Shaping a minibinder against a nucleotidyltransferase

The binder covers a surface of its target, a nucleotidyltransferase, where nonpolar side chains from neighbouring helices lie beside acidic residues and a long C-terminal loop. The binder itself has 88 residues in three helices.

Target sequence: MAKDDFFRKELVAELRRIELMMKRAETIEKKIYYFSAAYGITGRTLRYSFAEDYLLADFVLNTSYNGLMERFKRLRSGDATVELEPVHFERIQDGLRMLADAFESETSILAPLEQILTAMYATTGPGNYLREKGQLNL

Starting binder: DKGYRKKLEIILKLSVAARREEKFSKSPERRAGARRRIVHGSRTLAALADAAAEPSSPEDARRKAEQLKLIEEILAEMQKAQREIEAE

Folding the sequences together gives this model.
Amino acid sequence: MAKDDFFRKELVAELRRIELMMKRAETIEKKIYYFSAAYGITGRTLRYSFAEDYLLADFVLNTSYNGLMERFKRLRSGDATVELEPVHFERIQDGLRMLADAFESETSILAPLEQILTAMYATTGPGNYLREKGQLNL
Amino acid sequence: DKGYRKKLEIILKLSVAARREEKFSKSPERRAGARRRIVHGSRTLAALADAAAEPSSPEDARRKAEQLKLIEEILAEMQKAQREIEAE
């Protein structure tokens, strides 16, 4: 109730700050560092609320961060199939702004999360895709 | 893009369910299984996002099509596993 409203408002403020700090960051490395804070904030919120939207945001942002780190490492090692361009980060940043707006207005967060995810993977080769042929262990 | 949103929603639903099981299940074995499904969900989501992006070459288009087929197979296996968990 009041605590959930407090955590939501705090999340919104932090997402907006992170978007701004990413915009001002001068290197890809710093942009990725600030993006990791968005994932960290949603993860902390899960200590206090398991509302579906927080679980969803945490999952998508974690996936996006891991993909971004994997691509950055490949780029640093000379993989010519990897492109991390300013336009990708601009779309991620815009997605973070849209995500904050959606949390504040209590509307669907799916479109902002989709934009963040797809912006990271646009036009580049596969990420850390793992194929498991087996059965899931129940 | 055809069926993209359906696949996306399936991945997200299964991953949220796995996250809850990881946190709340009393069984260490079930928590470990849930962690594996979270990993598979995350990699499947990444593969879907990659396959949905504009292909950079005819070779890339073929790779993305192959990835979509693999994604369908993995999702079918994950959905079957989830139904078995819920039937318990």

At the start, binder helix 1 runs across target F50, L55, L56, F59 and E114, helix 2 meets target Y121 and the loop, and helix 3 also touches that loop. All structures and binding outcomes here are computed predictions, with no laboratory measurement behind them. Each step mutates the reference, meaning the best binder so far, and is compared with it.

Q: In step 1, what do A53I and Q67L do?

A: The variant is predicted to bind much more weakly. Binder L67 finds target L130, but I53 loses alanine's contact with target A122, and the binder shifts. The branched side chain may fit poorly, though either mutation could be responsible. Neither is kept.

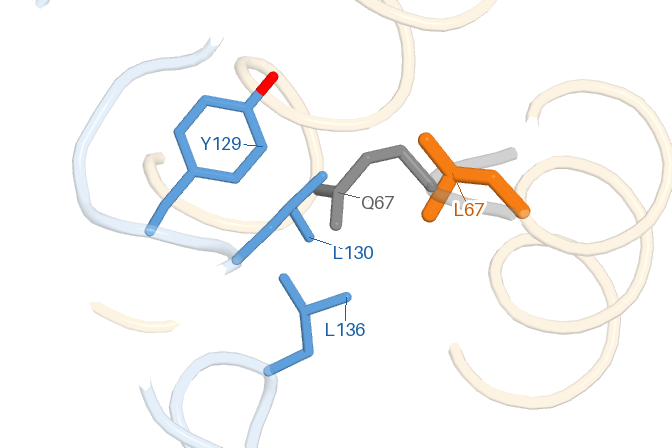
Q67L near target Y129, L130 and L136, with the old side chain gray, the new one orange and target residues blue. Throughout, dashed lines are the polar contacts of just the one model drawn; a bond that most other predictions lack is treated as absent in the text.

Q: Step 2 tries Y4E and I71R. What follows?

A: A much weaker binder is expected, so the start remains the reference. Binder Y4 hydrogen-bonds to target E114, which a glutamate might repel, while I71 has no steady partner. The variant cannot be placed reliably, leaving its contacts unknown.

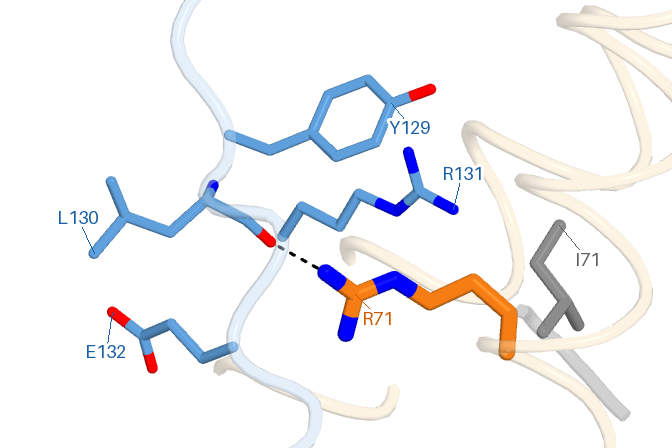
I71R beside target Y129, L130, R131 and E132.

Q: How do S15Y and K23R fare in step 3?

A: This design is predicted to bind much more tightly and becomes the reference. Binder position 15 still rests on target F59, and position 23 on target F50. Tyrosine's ring and arginine's flat guanidinium group plausibly offer these aromatic residues more surface, though their contributions cannot be separated. Binder R19 also gains contact with target F50.

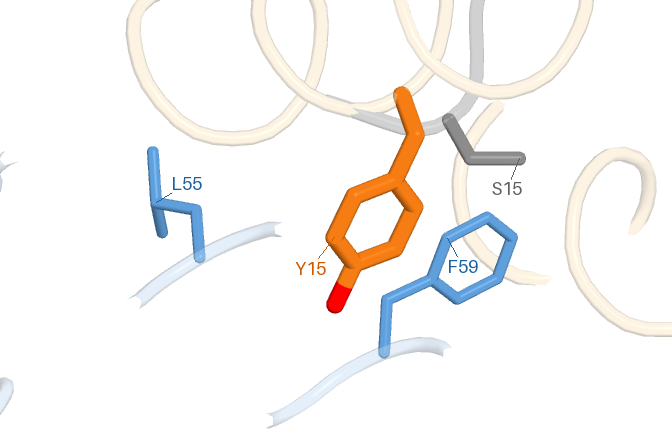
S15Y with target L55 and F59.

Q: What comes of L8Y, R19D and D50Y in step 4?

A: They are predicted to destabilize the complex greatly and are dropped. Binder Y50 reaches target Y129, but position 8 loses target E114. The short D19 gives up arginine's contact with target F50 and only grazes L55, which may loosen helix 1.

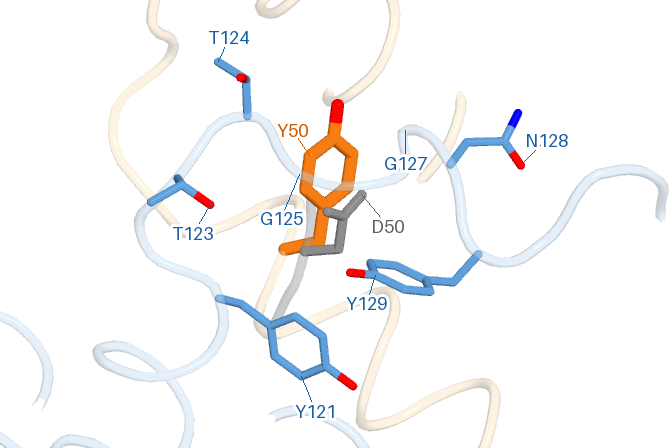
D50Y among target residues including Y121, N128 and Y129.

Q: Step 5 combines Y15F, E54A and I74V. What is the result?

A: Predicted binding is far weaker, and the reference stands. The binder sits differently, with F15 off target F59 and V74 lacking isoleucine's contacts with target L130, K133 and L136. Binder position 54 has no steady contact in either form. The rearrangement obscures which loss matters most.

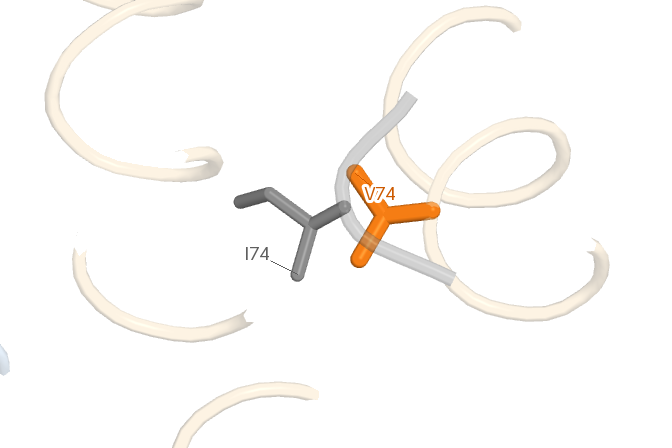
I74V, with the reference binder superimposed on the variant's pose.

Q: What happens with R36L, E77K and A81L in step 6?

A: The variant is expected to be a much weaker binder and is set aside. No dependable binding arrangement emerges. In the reference, binder R36 hydrogen-bonds to the backbone of target N137, E77 pairs with target K133, and A81 grazes target L138. Leucine's side chain cannot make that hydrogen bond, and lysine may repel K133.

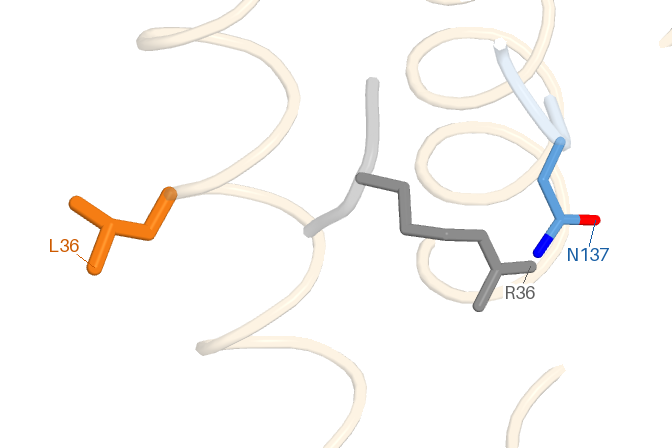
R36L near target N137, with the variant superimposed on the reference pose.

Q: And L12E with L70K, in step 7?

A: This pair is predicted to weaken binding sharply and is discarded. The variant's placement is uncertain. Binder L12 normally lies against target L56 and F59, where burying a charge is probably costly. L70K also replaces a leucine that touches target L130, E132 and K133.

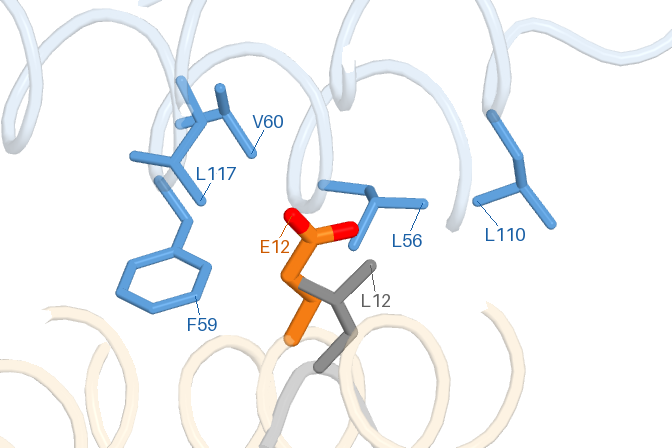
L12E with target L56, F59, V60, L110 and L117.

Q: Step 8 introduces H40K and E73K. How does it compare?

A: It is predicted to bind more weakly than the reference, which stays. Neither lysine holds a contact, whereas binder H40 touches target L136 and L138 and bonds to the L136 backbone, and E73 touches target K133. Extra positive charge may be unwelcome near that target lysine.

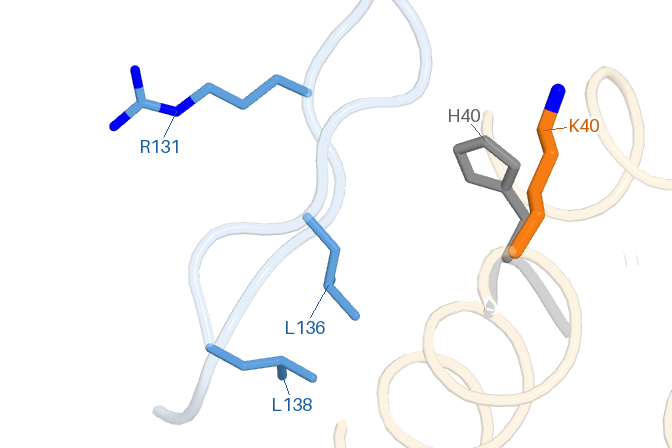
H40K beside target R131, L136 and L138.

Q: What do R5H and Y15I change in step 9?

A: Predicted binding is about the same, and the reference is retained. Binder H5 makes a hydrogen bond to target E114 in place of a salt bridge, and I15 still covers target F59. Position 15 therefore seems not to require a ring.

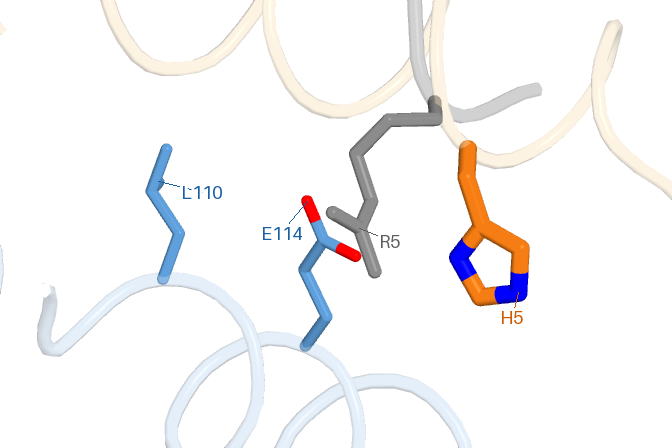
R5H with target L110 and E114.

Q: Where do A49L, E77L and M78R lead in step 10?

A: They give a much weaker predicted binder and are not carried forward. Binder L49 still meets target L117 and Y121, and R78 still meets target L138, but the salt bridge from position 77 to target K133 disappears. The binder shifts, perhaps to accommodate the larger L49, and its R36 leaves target N137.

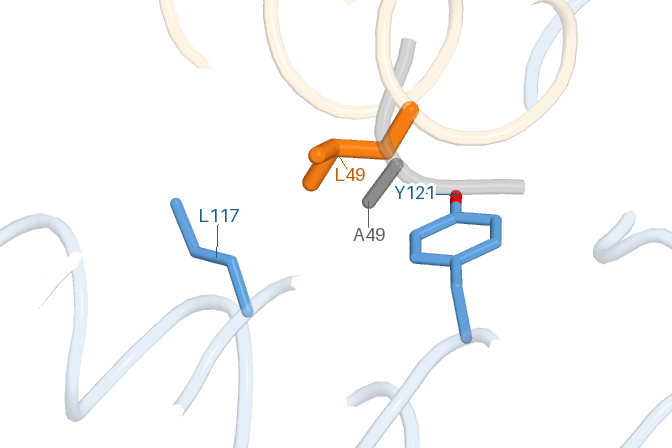
A49L next to target L117 and Y121.

Q: Step 11 makes R5M, R36I and M78R. What is the effect?

A: The set is predicted to destabilize the complex and is dropped. Binder M5 touches target E114 without a salt bridge, I36 loses target N137, and R78 trades target L138 for a glancing contact with L136. Any of these losses could contribute.

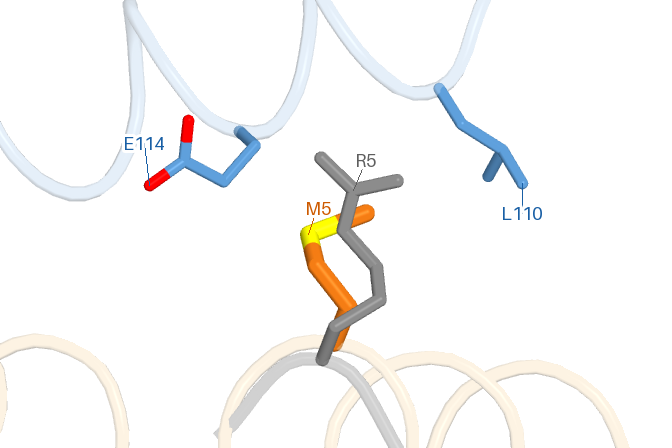
R5M near target L110 and E114.

Q: How does step 12 turn out, with V16F, A46Y and E77L?

A: The design is predicted to bind far more weakly, so nothing is kept. Binder Y46 adds contacts with target G67 and Y129 and a hydrogen bond to E70. However, F16 loses target L56, and L77 cannot pair with target K133. The added contacts apparently fail to compensate.

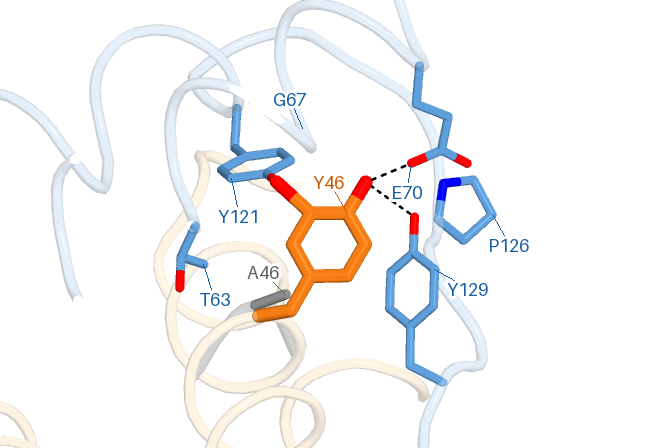
A46Y among target residues including G67, E70, Y121 and Y129.

Q: What about Q67A and I74S in step 13?

A: A weaker binder is expected, and the reference holds. Binder A67 still touches target L130 but loses the hydrogen bond to its backbone. Binder S74 meets target L138 instead of L130, K133 and L136. The smaller side chains probably grip the loop less well.

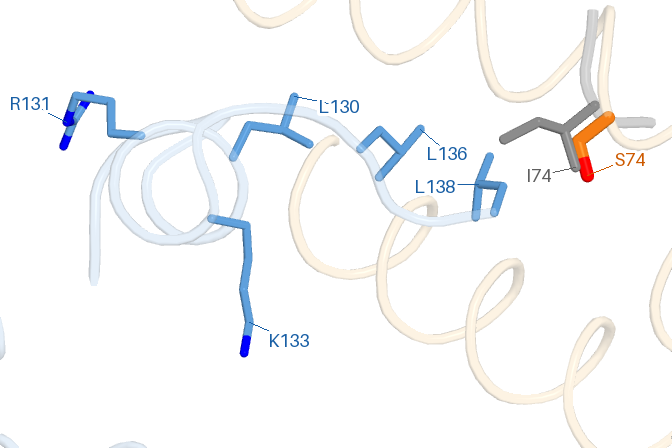
I74S with target L130, R131, K133, L136 and L138.

Q: Step 14 brings L8I, R63V and E77W. What happens?

A: The complex is predicted to be much less stable, and all three are discarded. Binder I8 loses target L110 and E114, and V63 loses a faint contact with target Y129. Binder W77 rests on target L138, seemingly a poor exchange for the salt bridge to K133.

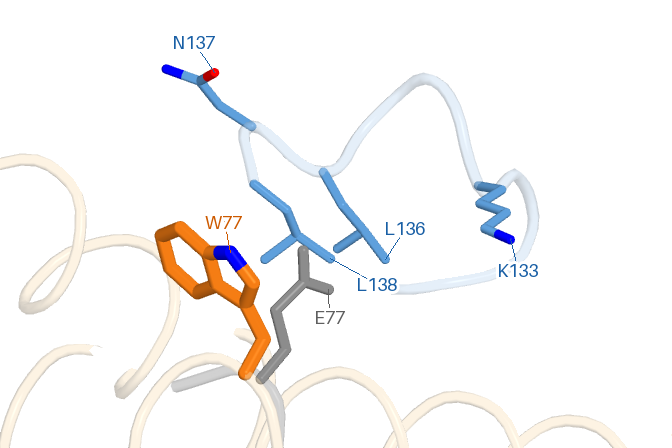
E77W beside target K133, L136, N137 and L138.

Q: What do R23Y and R36Q do in step 15?

A: The variant is predicted to bind more weakly and is not adopted. Binder Y23 keeps contact with target F50, but Q36 loses target N137. Glutamine may be too short to reach the backbone there as arginine does.

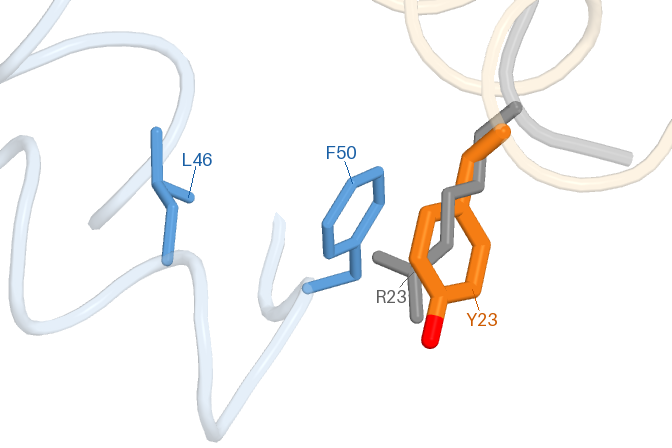
R23Y near target L46 and F50.

Q: Step 16 tests L12F, A46P and S56R. How do they fare?

A: Together they are predicted to stabilize the complex, and all three enter the reference. Binder F12 keeps target L56 and F59 and adds V60, L110 and L113, apparently filling a nonpolar hollow. Binder P46 adds target T63 while keeping Y121. Where serine has no steady partner, R56 forms a salt bridge with target E83 and bonds to the A122 backbone. No single mutation can take the credit.

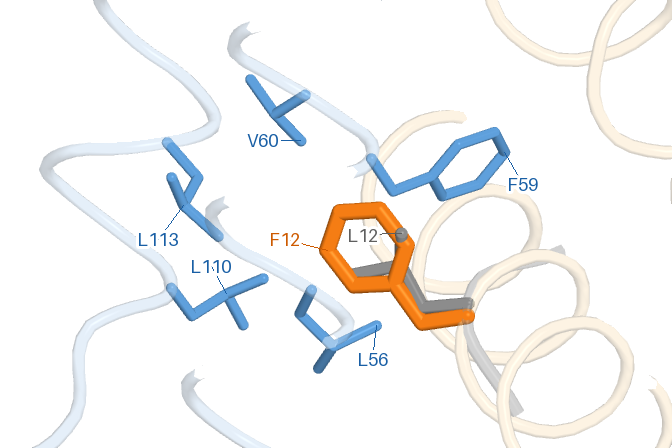
L12F with target L56, F59, V60, L110 and L113.

Q: What follows from R56Y and R63I in step 17?

A: Expected binding is essentially unchanged, so the reference stays. Binder Y56 exchanges arginine's polar links for contact with target G125, and I63 loses target P126 and Y129. The contacts do not explain why this costs so little.

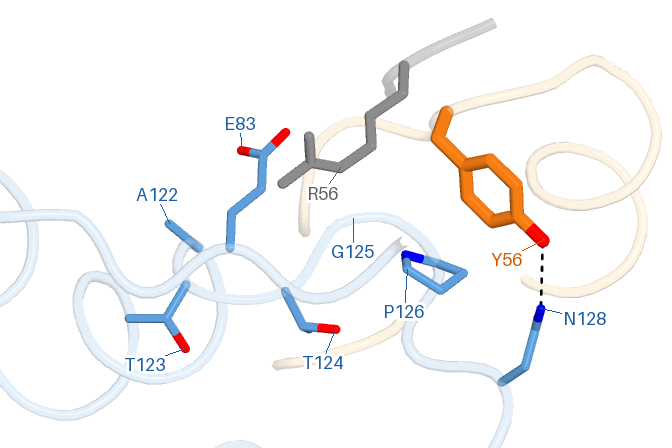
R56Y near target residues including E83, A122 and G125.

Q: How do P46Y and R56W perform in step 18?

A: The result is expected to be a weaker binder and is set aside. Binder Y46 adds hydrogen bonds to target E70 and R71, while W56 bonds to the backbone of target T124 but loses the E83 salt bridge. The contacts give no clear cause, though two bulky rings may be hard to accommodate.

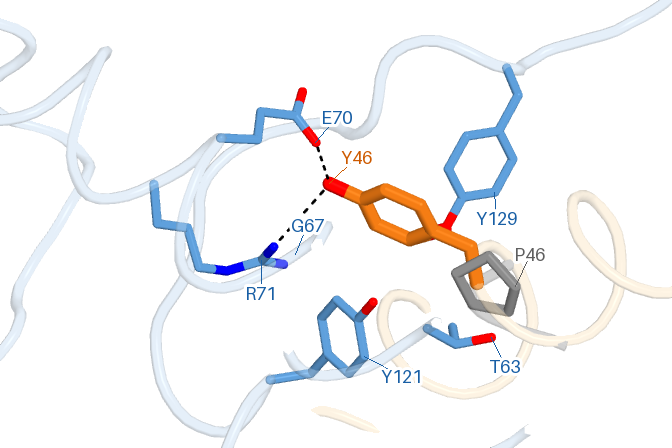
P46Y among target residues including T63, E70, R71 and Y121.

Q: Step 19 pairs Y15R with E77D. What changes?

A: The variant is predicted to bind about as tightly as the reference and does not replace it. Binder R15 still lies on target F59, and D77 keeps both the salt bridge to target K133 and contact with L136. Charge seems to matter more than length at position 77.

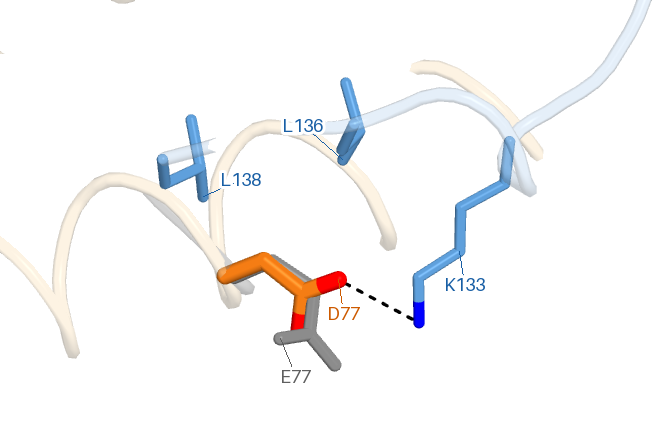
E77D with target K133, L136 and L138.

The best design overall comes from step 16. It carries L12F, S15Y, K23R, A46P and S56R, has a confidently modelled interface, and is predicted to bind much more tightly than the start.

Final binder: DKGYRKKLEIIFKLYVAARREERFSKSPERRAGARRRIVHGSRTLPALADAAAEPRSPEDARRKAEQLKLIEEILAEMQKAQREIEAE

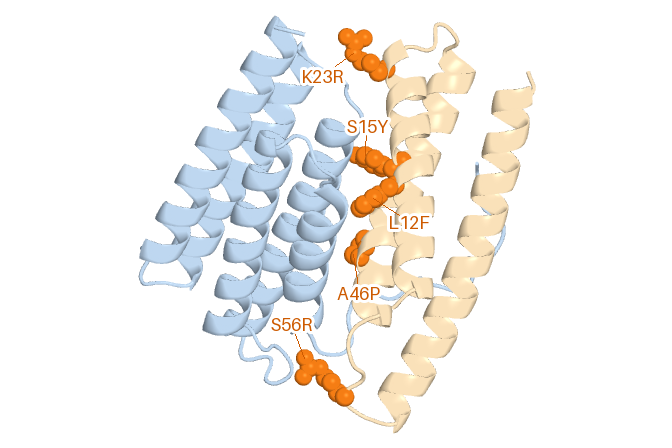
The final complex, with the target pale blue, the binder pale orange and side chains that differ from the start as orange spheres.

What does this target want? Because mutations come in groups, each positional preference is an inference. On binder helix 1, the predictions favor a large nonpolar residue at 12, facing target L56, F59 and V60, and a substantial side chain at 15, where tyrosine, isoleucine and arginine all cover target F59. They also favor keeping binder L8 and V16, with R19 and R23 against target F50.

On helix 2, they favor compact residues at 46 and 49 beside target Y121, with binder R36 and H40 holding the end of the target's loop. On helix 3, they favor Q67 for its backbone hydrogen bond, nonpolar L70 and I74 against target L130, and an acid at 77 opposite target K133. Binder positions 56 and 63 appear more forgiving. The predictions argue against a charge at 12, an acid at 4 or 19, tyrosine at 46, smaller side chains at 36 or 74, and losing the negative charge at 77.